Tuning a minibinder against a RING-type protein

The target is a RING-type domain-containing protein from Palpitomonas bilix, possibly just one domain of it.

Target sequence: MDGEKKRREETEKENAELQQKIEQLEAQLRSAFVLPDLDKQQSAIELQELEKKGYEMVKKIRQARERQVRREREAAETEKQCKICYANDASHALLPCGHFCVCEECLPHLRQCPICNGDFVDSNRIYQA

Starting minibinder: MDLIEELKKAKTMDELISVAVKFYDYMKENPGSPDYKEIKYDFMVNMHLVGMRIIDEEEDEDEKFRKERFFRDAHRELYKKLKKLGQ

Predicted complex (target, then binder):
């Protein structure tokens, strides 16, 4: 009997068993972020590594949230502003296109909409109640 | 003067700002022109149209945000400078 073949087969069986154990541990670790039983079958070092991964995930989420809040605030501020001066709030909609985009100071000097480049013939003041 | 046509050809924010600087220099040399306000507001309208087009063409959300903020600040500053020149 070829002893080399027998050893090779035993090693392949051991590798398969280790791979199955690794997959089980990976599933257990992934479930740790869904409120797992963290006291089971985990060392202090393993728990420390999970804590580190959790912190990094929270840090990334926090950074993304802060960027999104900043973007939304800037968009809200810009949406309200006159598109000519960016100093006054818009107060007039241009007709016929309907864009609400210019303040009272800039309006008399315009010939075309800064949003769509359309000619306009009239405007409506929009009053806030 | 062909600065509005040069502005319409701008494909990047750097090109847009370069034209805006040329426009400011032109208006600085011609502060008493009888059509000063008309030229100023015509440029500001076209600058906004071109700037928005450049921003809308950006597919990366982070870069789009940076371009929008940069453009808004530059547009406002040009208006302020031109208004001060016309006083």
């Amino acid at each position: 009997m070829d002893g080399e073949k027998k050893r090779r087969e035993e090693t392949e069986k051991e590798n398969a068993e280790l791979q199955q154990k690794i997959e089980q541990l990976e599933a257990q670790l992934r479930s740790a972020f869904v409120l797992p039983d963290l006291d089971k079958q985990q060392s202090a070092i393993e728990l420390q590594e999970l804590e580190k991964k959790g912190y990094e995930m929270v840090k990334k989420i926090r950074q993304a949230r802060e960027r999104q809040v900043r973007r939304e605030r800037e968009a809200a501020e810009t949406e309200k502003q006159c598109k000519i001066c960016y100093a006054n709030d818009a107060s007039h909609a241009l007709l016929p296109c309907g864009h609400f985009c210019v303040c009272e100071e800039c309006l008399p000097h315009l010939r075309q909409c800064p949003i769509c480049n359309g000619d306009f013939v009239d405007s409506n003041r929009i009053y806030q109640a | 003067m062909d600065l509005i046509e040069e502005l319409k050809k701008a494909k990047t924010m750097d090109e847009l700002i370069s034209v805006a600087v040329k426009f400011y220099d032109y208006m600085k040399e011609n502060p008493g022109s009888p059509d000063y306000k008309e030229i100023k507001y015509d440029f500001m309208v076209n600058m906004h149209l071109v700037g928005m087009r450049i921003i809308d063409e950006e597919e990366d959300e982070d870069e789009k945000f940076r371009k929008e903020r940069f453009f808004r600040d530059a547009h406002r500053e040009l208006y302020k400078k031109l208004k001060k020149l016309g006083q």

Every structure and every effect on binding described here is computed, not measured.

The first design is L49→S + M52→L, both in the binder's third helix. L49 lies against the target loop from P114 to N117, while M52 has no lasting contact. The pair is predicted to bind better and becomes the parent for further mutations. S49 forms a backbone-to-backbone hydrogen bond with target P114, and L52 rests on I115, although binder V45 loses P114. A smaller side chain at 49 may let the backbones approach, but neither mutation can be credited alone.

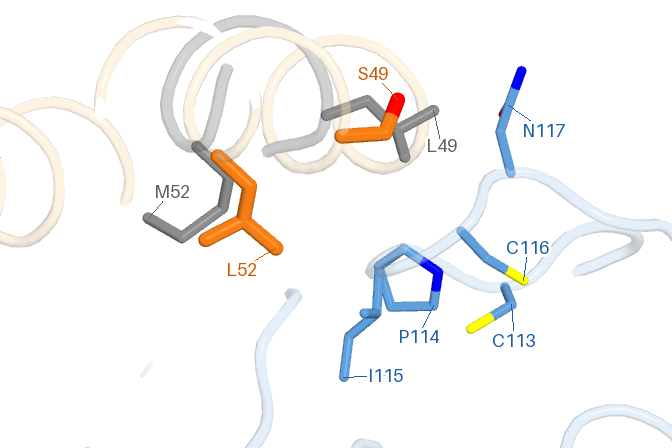
L49→S + M52→L beside target P114 to N117, with old side chains gray, new ones orange and target residues blue. Here and below, any dashes link polar atoms that lie close in one sampled model; the description keeps to bonds found in a majority of the models.

E38→Q, also in helix 3, alters a glutamate that forms a salt bridge with target R111. Predicted binding is about the same, and the parent stays. The neutral glutamine still leans on R111, which suggests that the charge pairing contributes little.

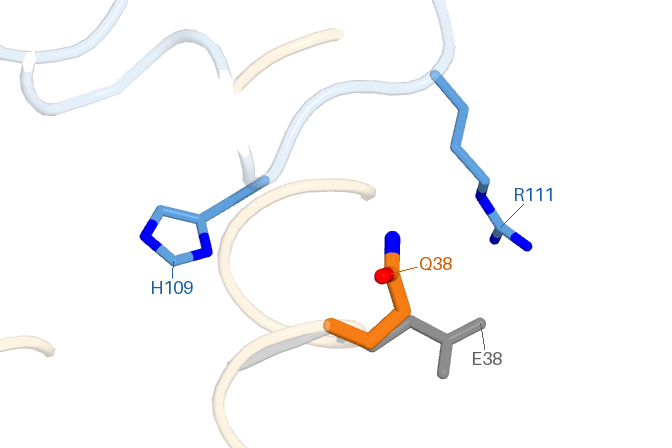
E38→Q with target H109 and R111.

Next comes K37→Y + H48→W. Binder K37 only grazes target H109, whereas H48 sits among K83, Y86 and P114, hydrogen bonding to Y86 and the P114 backbone. This design is predicted to bind far worse. It cannot be placed reliably on the target, so its contacts are unknown. Tryptophan may be too bulky for the histidine's site, though Y37 could share the blame.

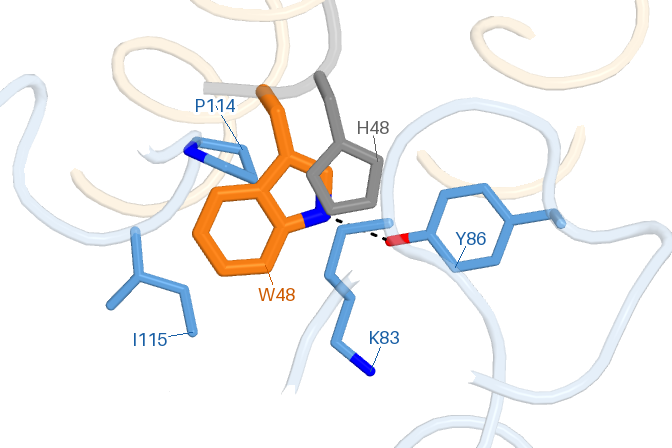
H48→W with target K83, Y86, P114 and I115.

D42→H + H48→K + F65→S changes that same histidine, along with D42, which brushes target Q112, and F65 in helix 4, which lies against target R71 and E74. The prediction is much worse binding, again with no trustworthy arrangement. Lysine would bring positive charge near target K83, and serine would give up the broad face of a ring. Either could be costly.

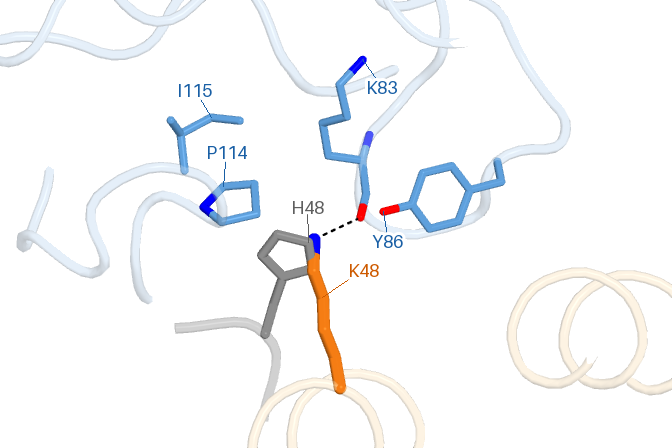
H48→K with target K83, Y86, P114 and I115.

In K37→N + D42→I, the old residues make only glancing contact with target H109 and Q112, respectively. Predicted binding hardly changes, and the parent is kept. Neither replacement holds a contact, and the bridge from binder E38 to target R111 disappears. This edge of the interface seems tolerant.

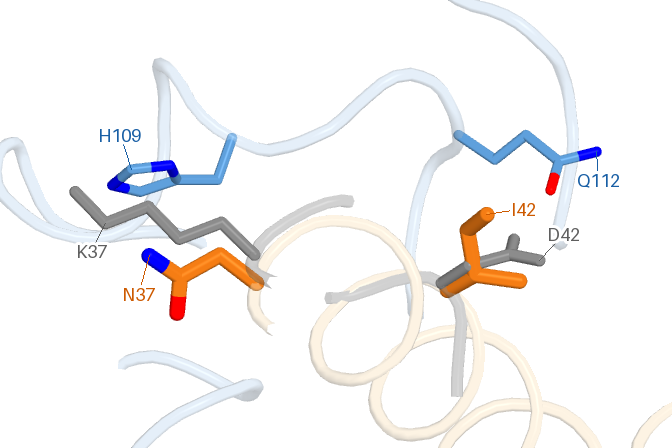
K37→N + D42→I with target H109 and Q112.

Y79→D replaces a helix 4 tyrosine that covers target I84 and C85. The design is predicted to bind about as well as the parent and is not adopted. Aspartate keeps the C85 contact, while binder H75 loses its hydrogen bond to the target K83 backbone. Apparently a ring at 79 is dispensable, even though it touches a hydrophobic residue.

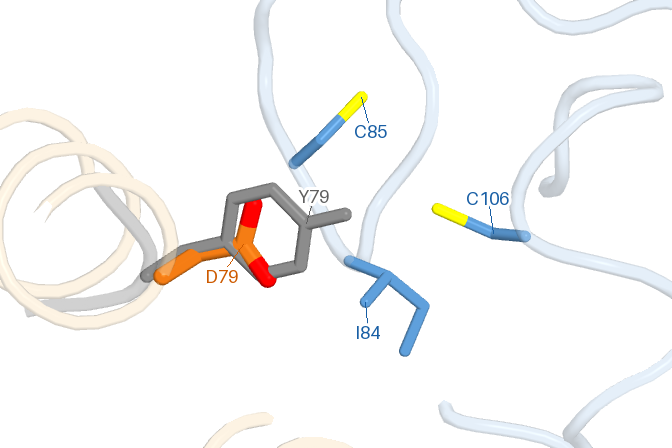
Y79→D with target I84, C85 and C106.

Y41→I + R72→N involves both contacting helices. Y41 nestles among target I84, C106, H109 and L110, and R72 lies along T78 and Y86. Far worse binding is predicted, and no dependable pose emerges. Both replacements are shorter and may fail to reach their partners, but their effects cannot be separated here.

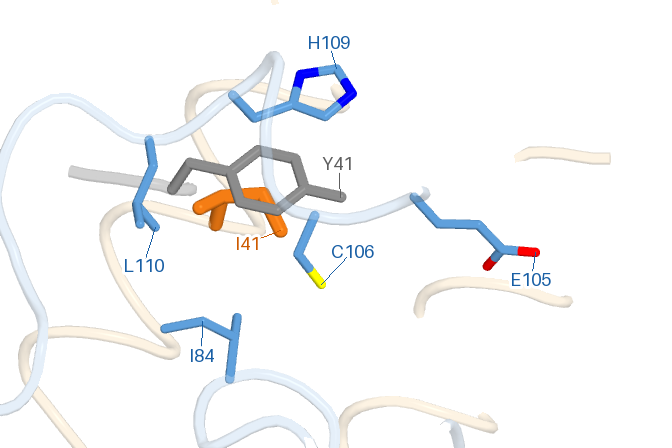
Y41→I with target I84, E105, C106, H109 and L110.

The next design is S49→Y + E61→G + Y79→V. In the parent, S49 bonds through its backbone to target P114, E61 skims R71, and Y79 rests on I84 and C85. The variant is predicted to bind far worse, and its position is uncertain. Since 79 has already tolerated losing its ring, likelier causes are tyrosine crowding the close approach at 49 or glycine loosening helix 4.

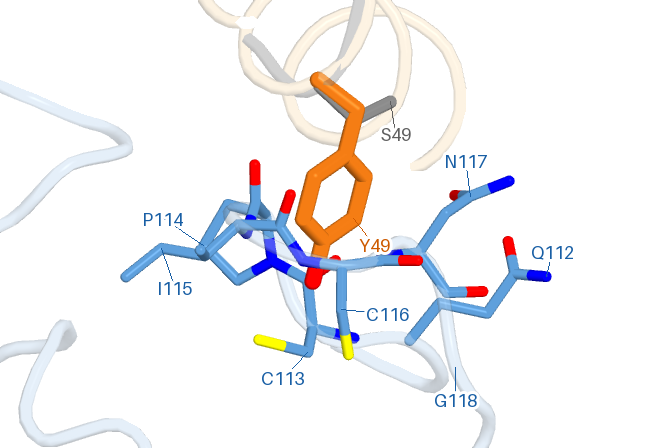
S49→Y, with the variant laid onto the earlier design's pose, beside target Q112 to G118.

L52→I + D62→N + R69→Y alters a leucine touching target I115 and the helix 4 salt bridges from D62 to target R71 and from R69 to target E74. Binding is predicted to be much worse. I52 still meets I115, but N62 hardly reaches R71 and Y69 has no stable partner. Lost charge pairing with the target helix is a plausible cause, although isoleucine may also suit the binder helix less well.

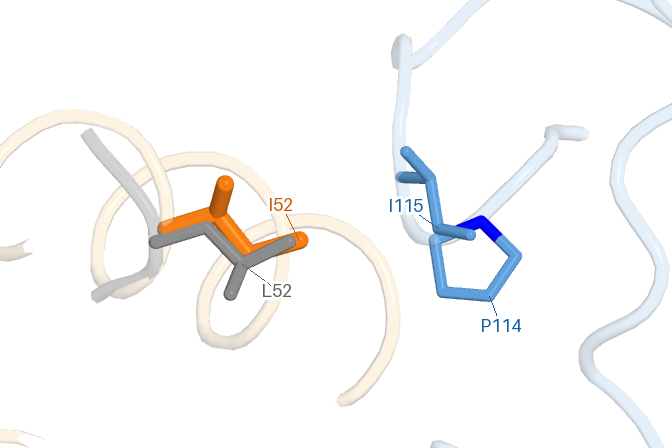
L52→I with target P114 and I115.

With V45→I + E61→Y + D62→W, the starting contacts are V45 against target Q112, and E61 near and D62 salt-bridged to target R71. This combination is predicted to bind far worse. I45 adds contact with target L110 as binder Y41 loses it, and neither new aromatic finds a partner. An extra hydrogen bond from S49 to the target P114 backbone does not compensate. Crowding at 45 and the missing salt bridge are both candidate causes.

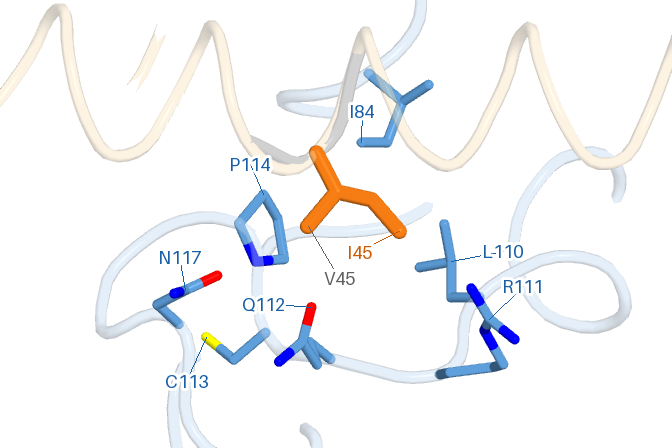
V45→I, with the old binder laid onto the new pose, near target I84, L110, Q112 and P114.

E68→M changes a helix 4 glutamate that has no consistent contact with the target. The design is predicted to bind better and takes over as parent. Methionine only lightly touches target T78 and Y86, so contacts explain little of the gain. A flexible, nonpolar side chain may suit the edge of this patch better than a charged one that prefers water.

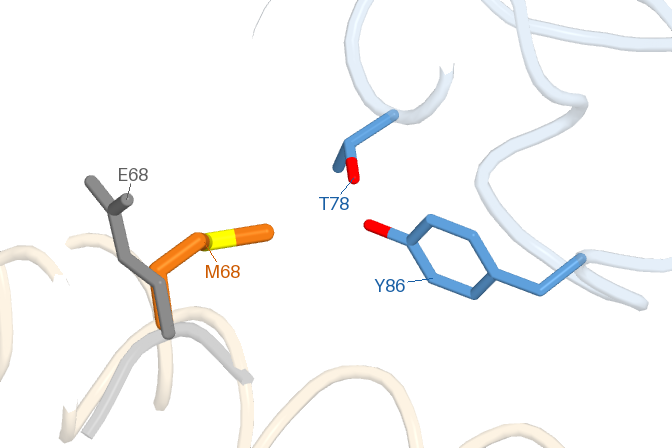
E68→M with target T78 and Y86.

L7→A + K37→L + H48→N follows. L7, in helix 1, makes no regular target contact, K37 now rests on target H109, and H48 holds its place among K83, Y86 and P114. Predicted binding is better, and all three mutations pass into the new parent. N48 preserves the histidine's contacts, hydrogen bonds included, while L37 just brushes H109 and A7 contacts nothing on the target. Binder M44, V45 and M68 settle against target I84, P114 and T78, respectively. A compact amide may allow a closer fit, but its share of the gain is not isolated.

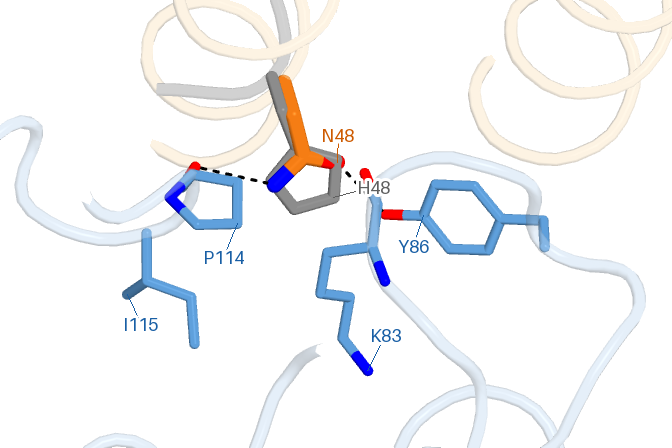
H48→N with target K83, Y86, P114 and I115.

In V45→L + N46→L + R76→V, the valine touches target Q112 and P114, the asparagine hydrogen bonds to N117, and the arginine lies on Y86 and bonds to its backbone. The result is predicted to bind far worse. L45 meets I84 and P114 and V76 still touches Y86, but both hydrogen bonds are gone. Helix 4 gains contacts, while binder Y41, M44 and N48 lose target L110, I84 and P114, respectively. Nonpolar replacements cannot supply those bonds, and helix 3 may also be displaced.

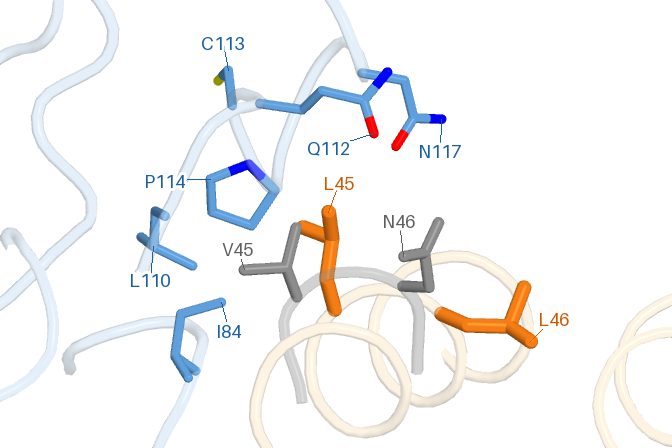
V45→L + N46→L with target I84, L110, Q112, P114 and N117.

V45→Y changes only the valine lying against target Q112 and P114. Worse binding is predicted. Tyrosine adds contacts with I84 and L110 and hydrogen bonds to N117 and the C113 backbone, and helix 4 gains contacts too. However, binder Y41, M44 and N46 lose target L110, I84 and N117, respectively. The large ring seems to take its partners from its neighbors, so a residue can touch more while the design fares worse.

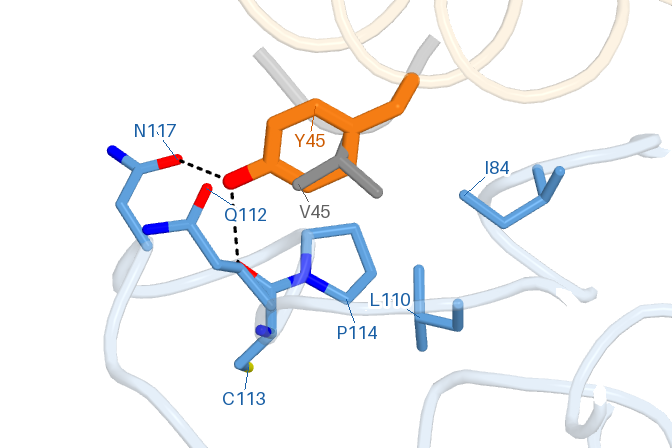
V45→Y with target I84, L110, C113, P114 and N117.

E38→Q + R69→N + R72→E removes or reverses charges. E38 pairs with target R111, both arginines pair with target E74, and R72 also hydrogen bonds to T78 and lies on T78 and Y86. The design is predicted to bind much worse. E72 hydrogen bonds to T78 and Q81 and still touches Y86, but N69 scarcely reaches E74 and the salt bridges vanish. Because E38→Q alone made little difference earlier, the loss of positive charge facing E74 is the likelier cause.

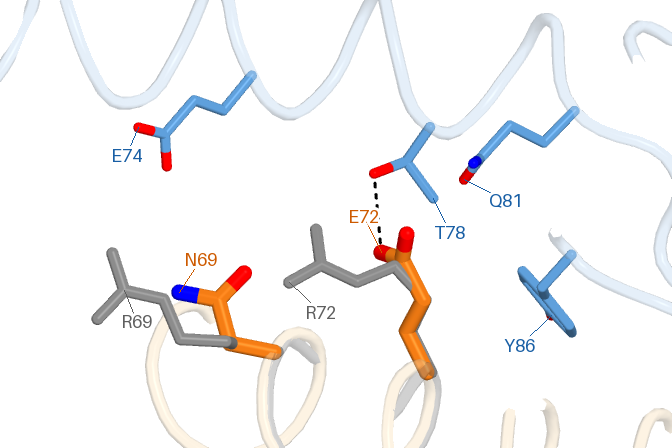
R69→N + R72→E, with the old binder laid onto the new pose, near target E74, T78, Q81 and Y86.

For L52→M + Y79→F, the leucine starts on target I115 and the tyrosine on I84, C85 and C106. Predicted binding is essentially unchanged, so the parent remains. M52 keeps I115, and F79 keeps I84 and C85. Both swaps preserve a nonpolar surface, and the tyrosine hydroxyl seems unnecessary.

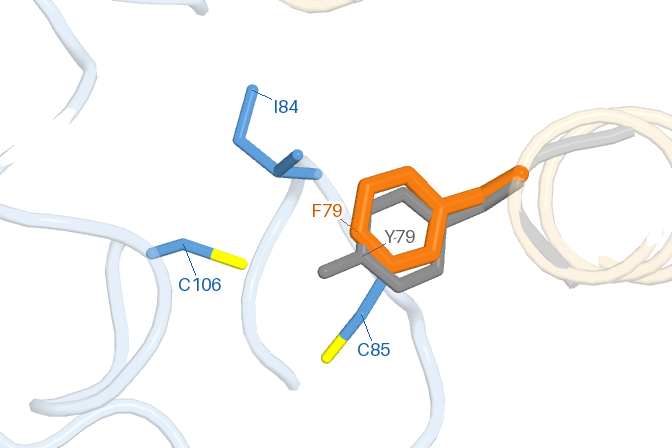
Y79→F with target I84, C85 and C106.

V45→S + N46→Y + N48→Y reworks the middle of helix 3. V45 touches target Q112 and P114, N46 hydrogen bonds to N117, and N48 to Y86 and the P114 backbone. The prediction is for far worse binding. S45 bonds to the Q112 and C113 backbones, but the tyrosines touch the target without the asparagines' hydrogen bonds. Binder E38 loses its salt bridge, and Y41 and L52 lose target L110 and I115. Bulk at 48 is again a suspect, though it has never been tried alone.

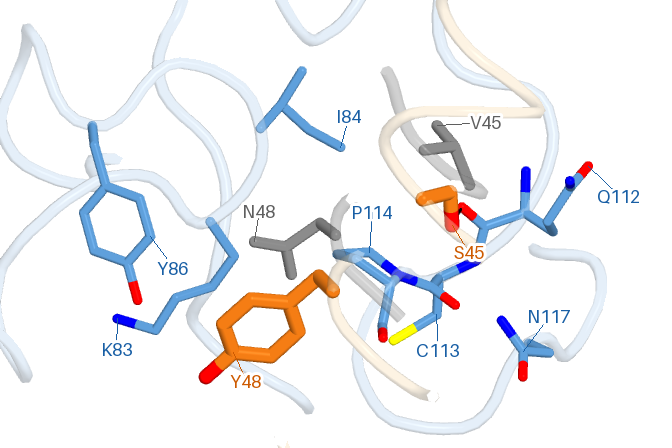
V45→S + N48→Y with target K83, Y86, Q112, C113 and P114.

V45→L now appears by itself, replacing the valine next to target Q112 and P114. It is predicted to bind worse. Leucine keeps both partners and binder F71 gains target Y86, but the M44 contact with target I84, the N46 bond to N117 and the E38 bridge to R111 are lost. As with tyrosine, extra size at 45 appears to unsettle the neighbors.

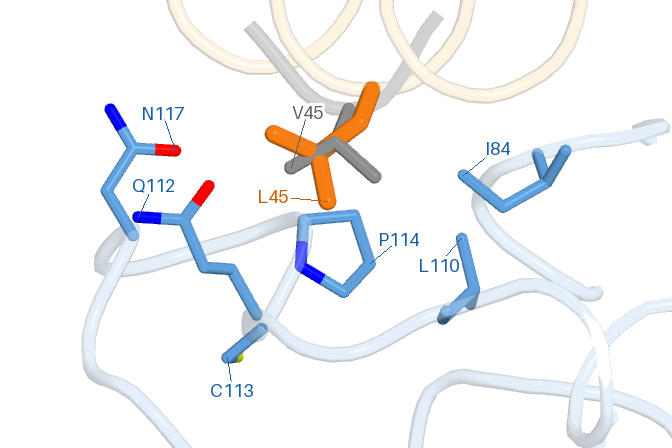
V45→L with target I84, Q112, P114 and N117.

R72→Y replaces the arginine that pairs with target E74, hydrogen bonds to T78 and lies along T78 and Y86. This design is predicted to bind worse. The ring still covers T78 and Y86 but makes neither polar interaction, and binder M68 and H75 lose their packing against target T78 and I84. Arginine probably suits this spot because it offers both a long hydrocarbon stem and a charged tip.

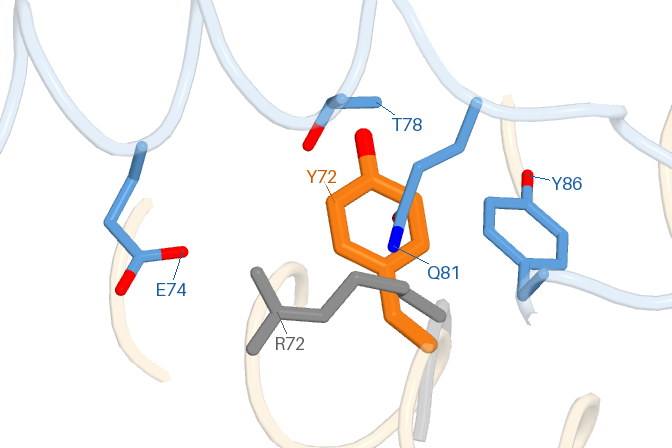
R72→Y with target E74, T78, Q81 and Y86.

The best design overall carries L7→A + K37→L + H48→N + L49→S + M52→L + E68→M. It is predicted to bind far better than the starting design, with a confidently modeled interface.

Final minibinder: MDLIEEAKKAKTMDELISVAVKFYDYMKENPGSPDYLEIKYDFMVNMNSVGLRIIDEEEDEDEKFRKMRFFRDAHRELYKKLKKLGQ

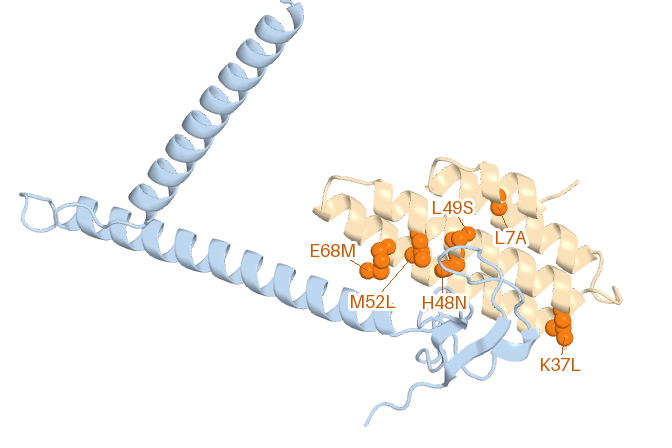
The whole final complex, with the target pale blue, the binder pale orange and side chains that differ from the start as orange spheres.

The predictions favor a binder whose third helix fits closely against the target's loops. That means a modest valine at 45, where leucine and tyrosine each do worse alone. Evidence from combined mutations also supports a compact hydrogen-bonding residue at 48 for target Y86 and P114, a small residue at 49, asparagine at 46 for N117, leucine or methionine at 52 for I115, and tyrosine at 41 against I84 and L110.

On helix 4, the predictions favor arginine at 72 and methionine over glutamate at 68. Less directly, they support D62 and R69 opposite target R71 and E74, F65 against those same residues, and R76 on Y86. Binder H75 bonds to the target backbone but is never varied, while positions 37, 38, 42 and 79 appear forgiving. The changes to avoid are added bulk at 45, probably also at 48 and 49, and the removal of charges that complement the target helix.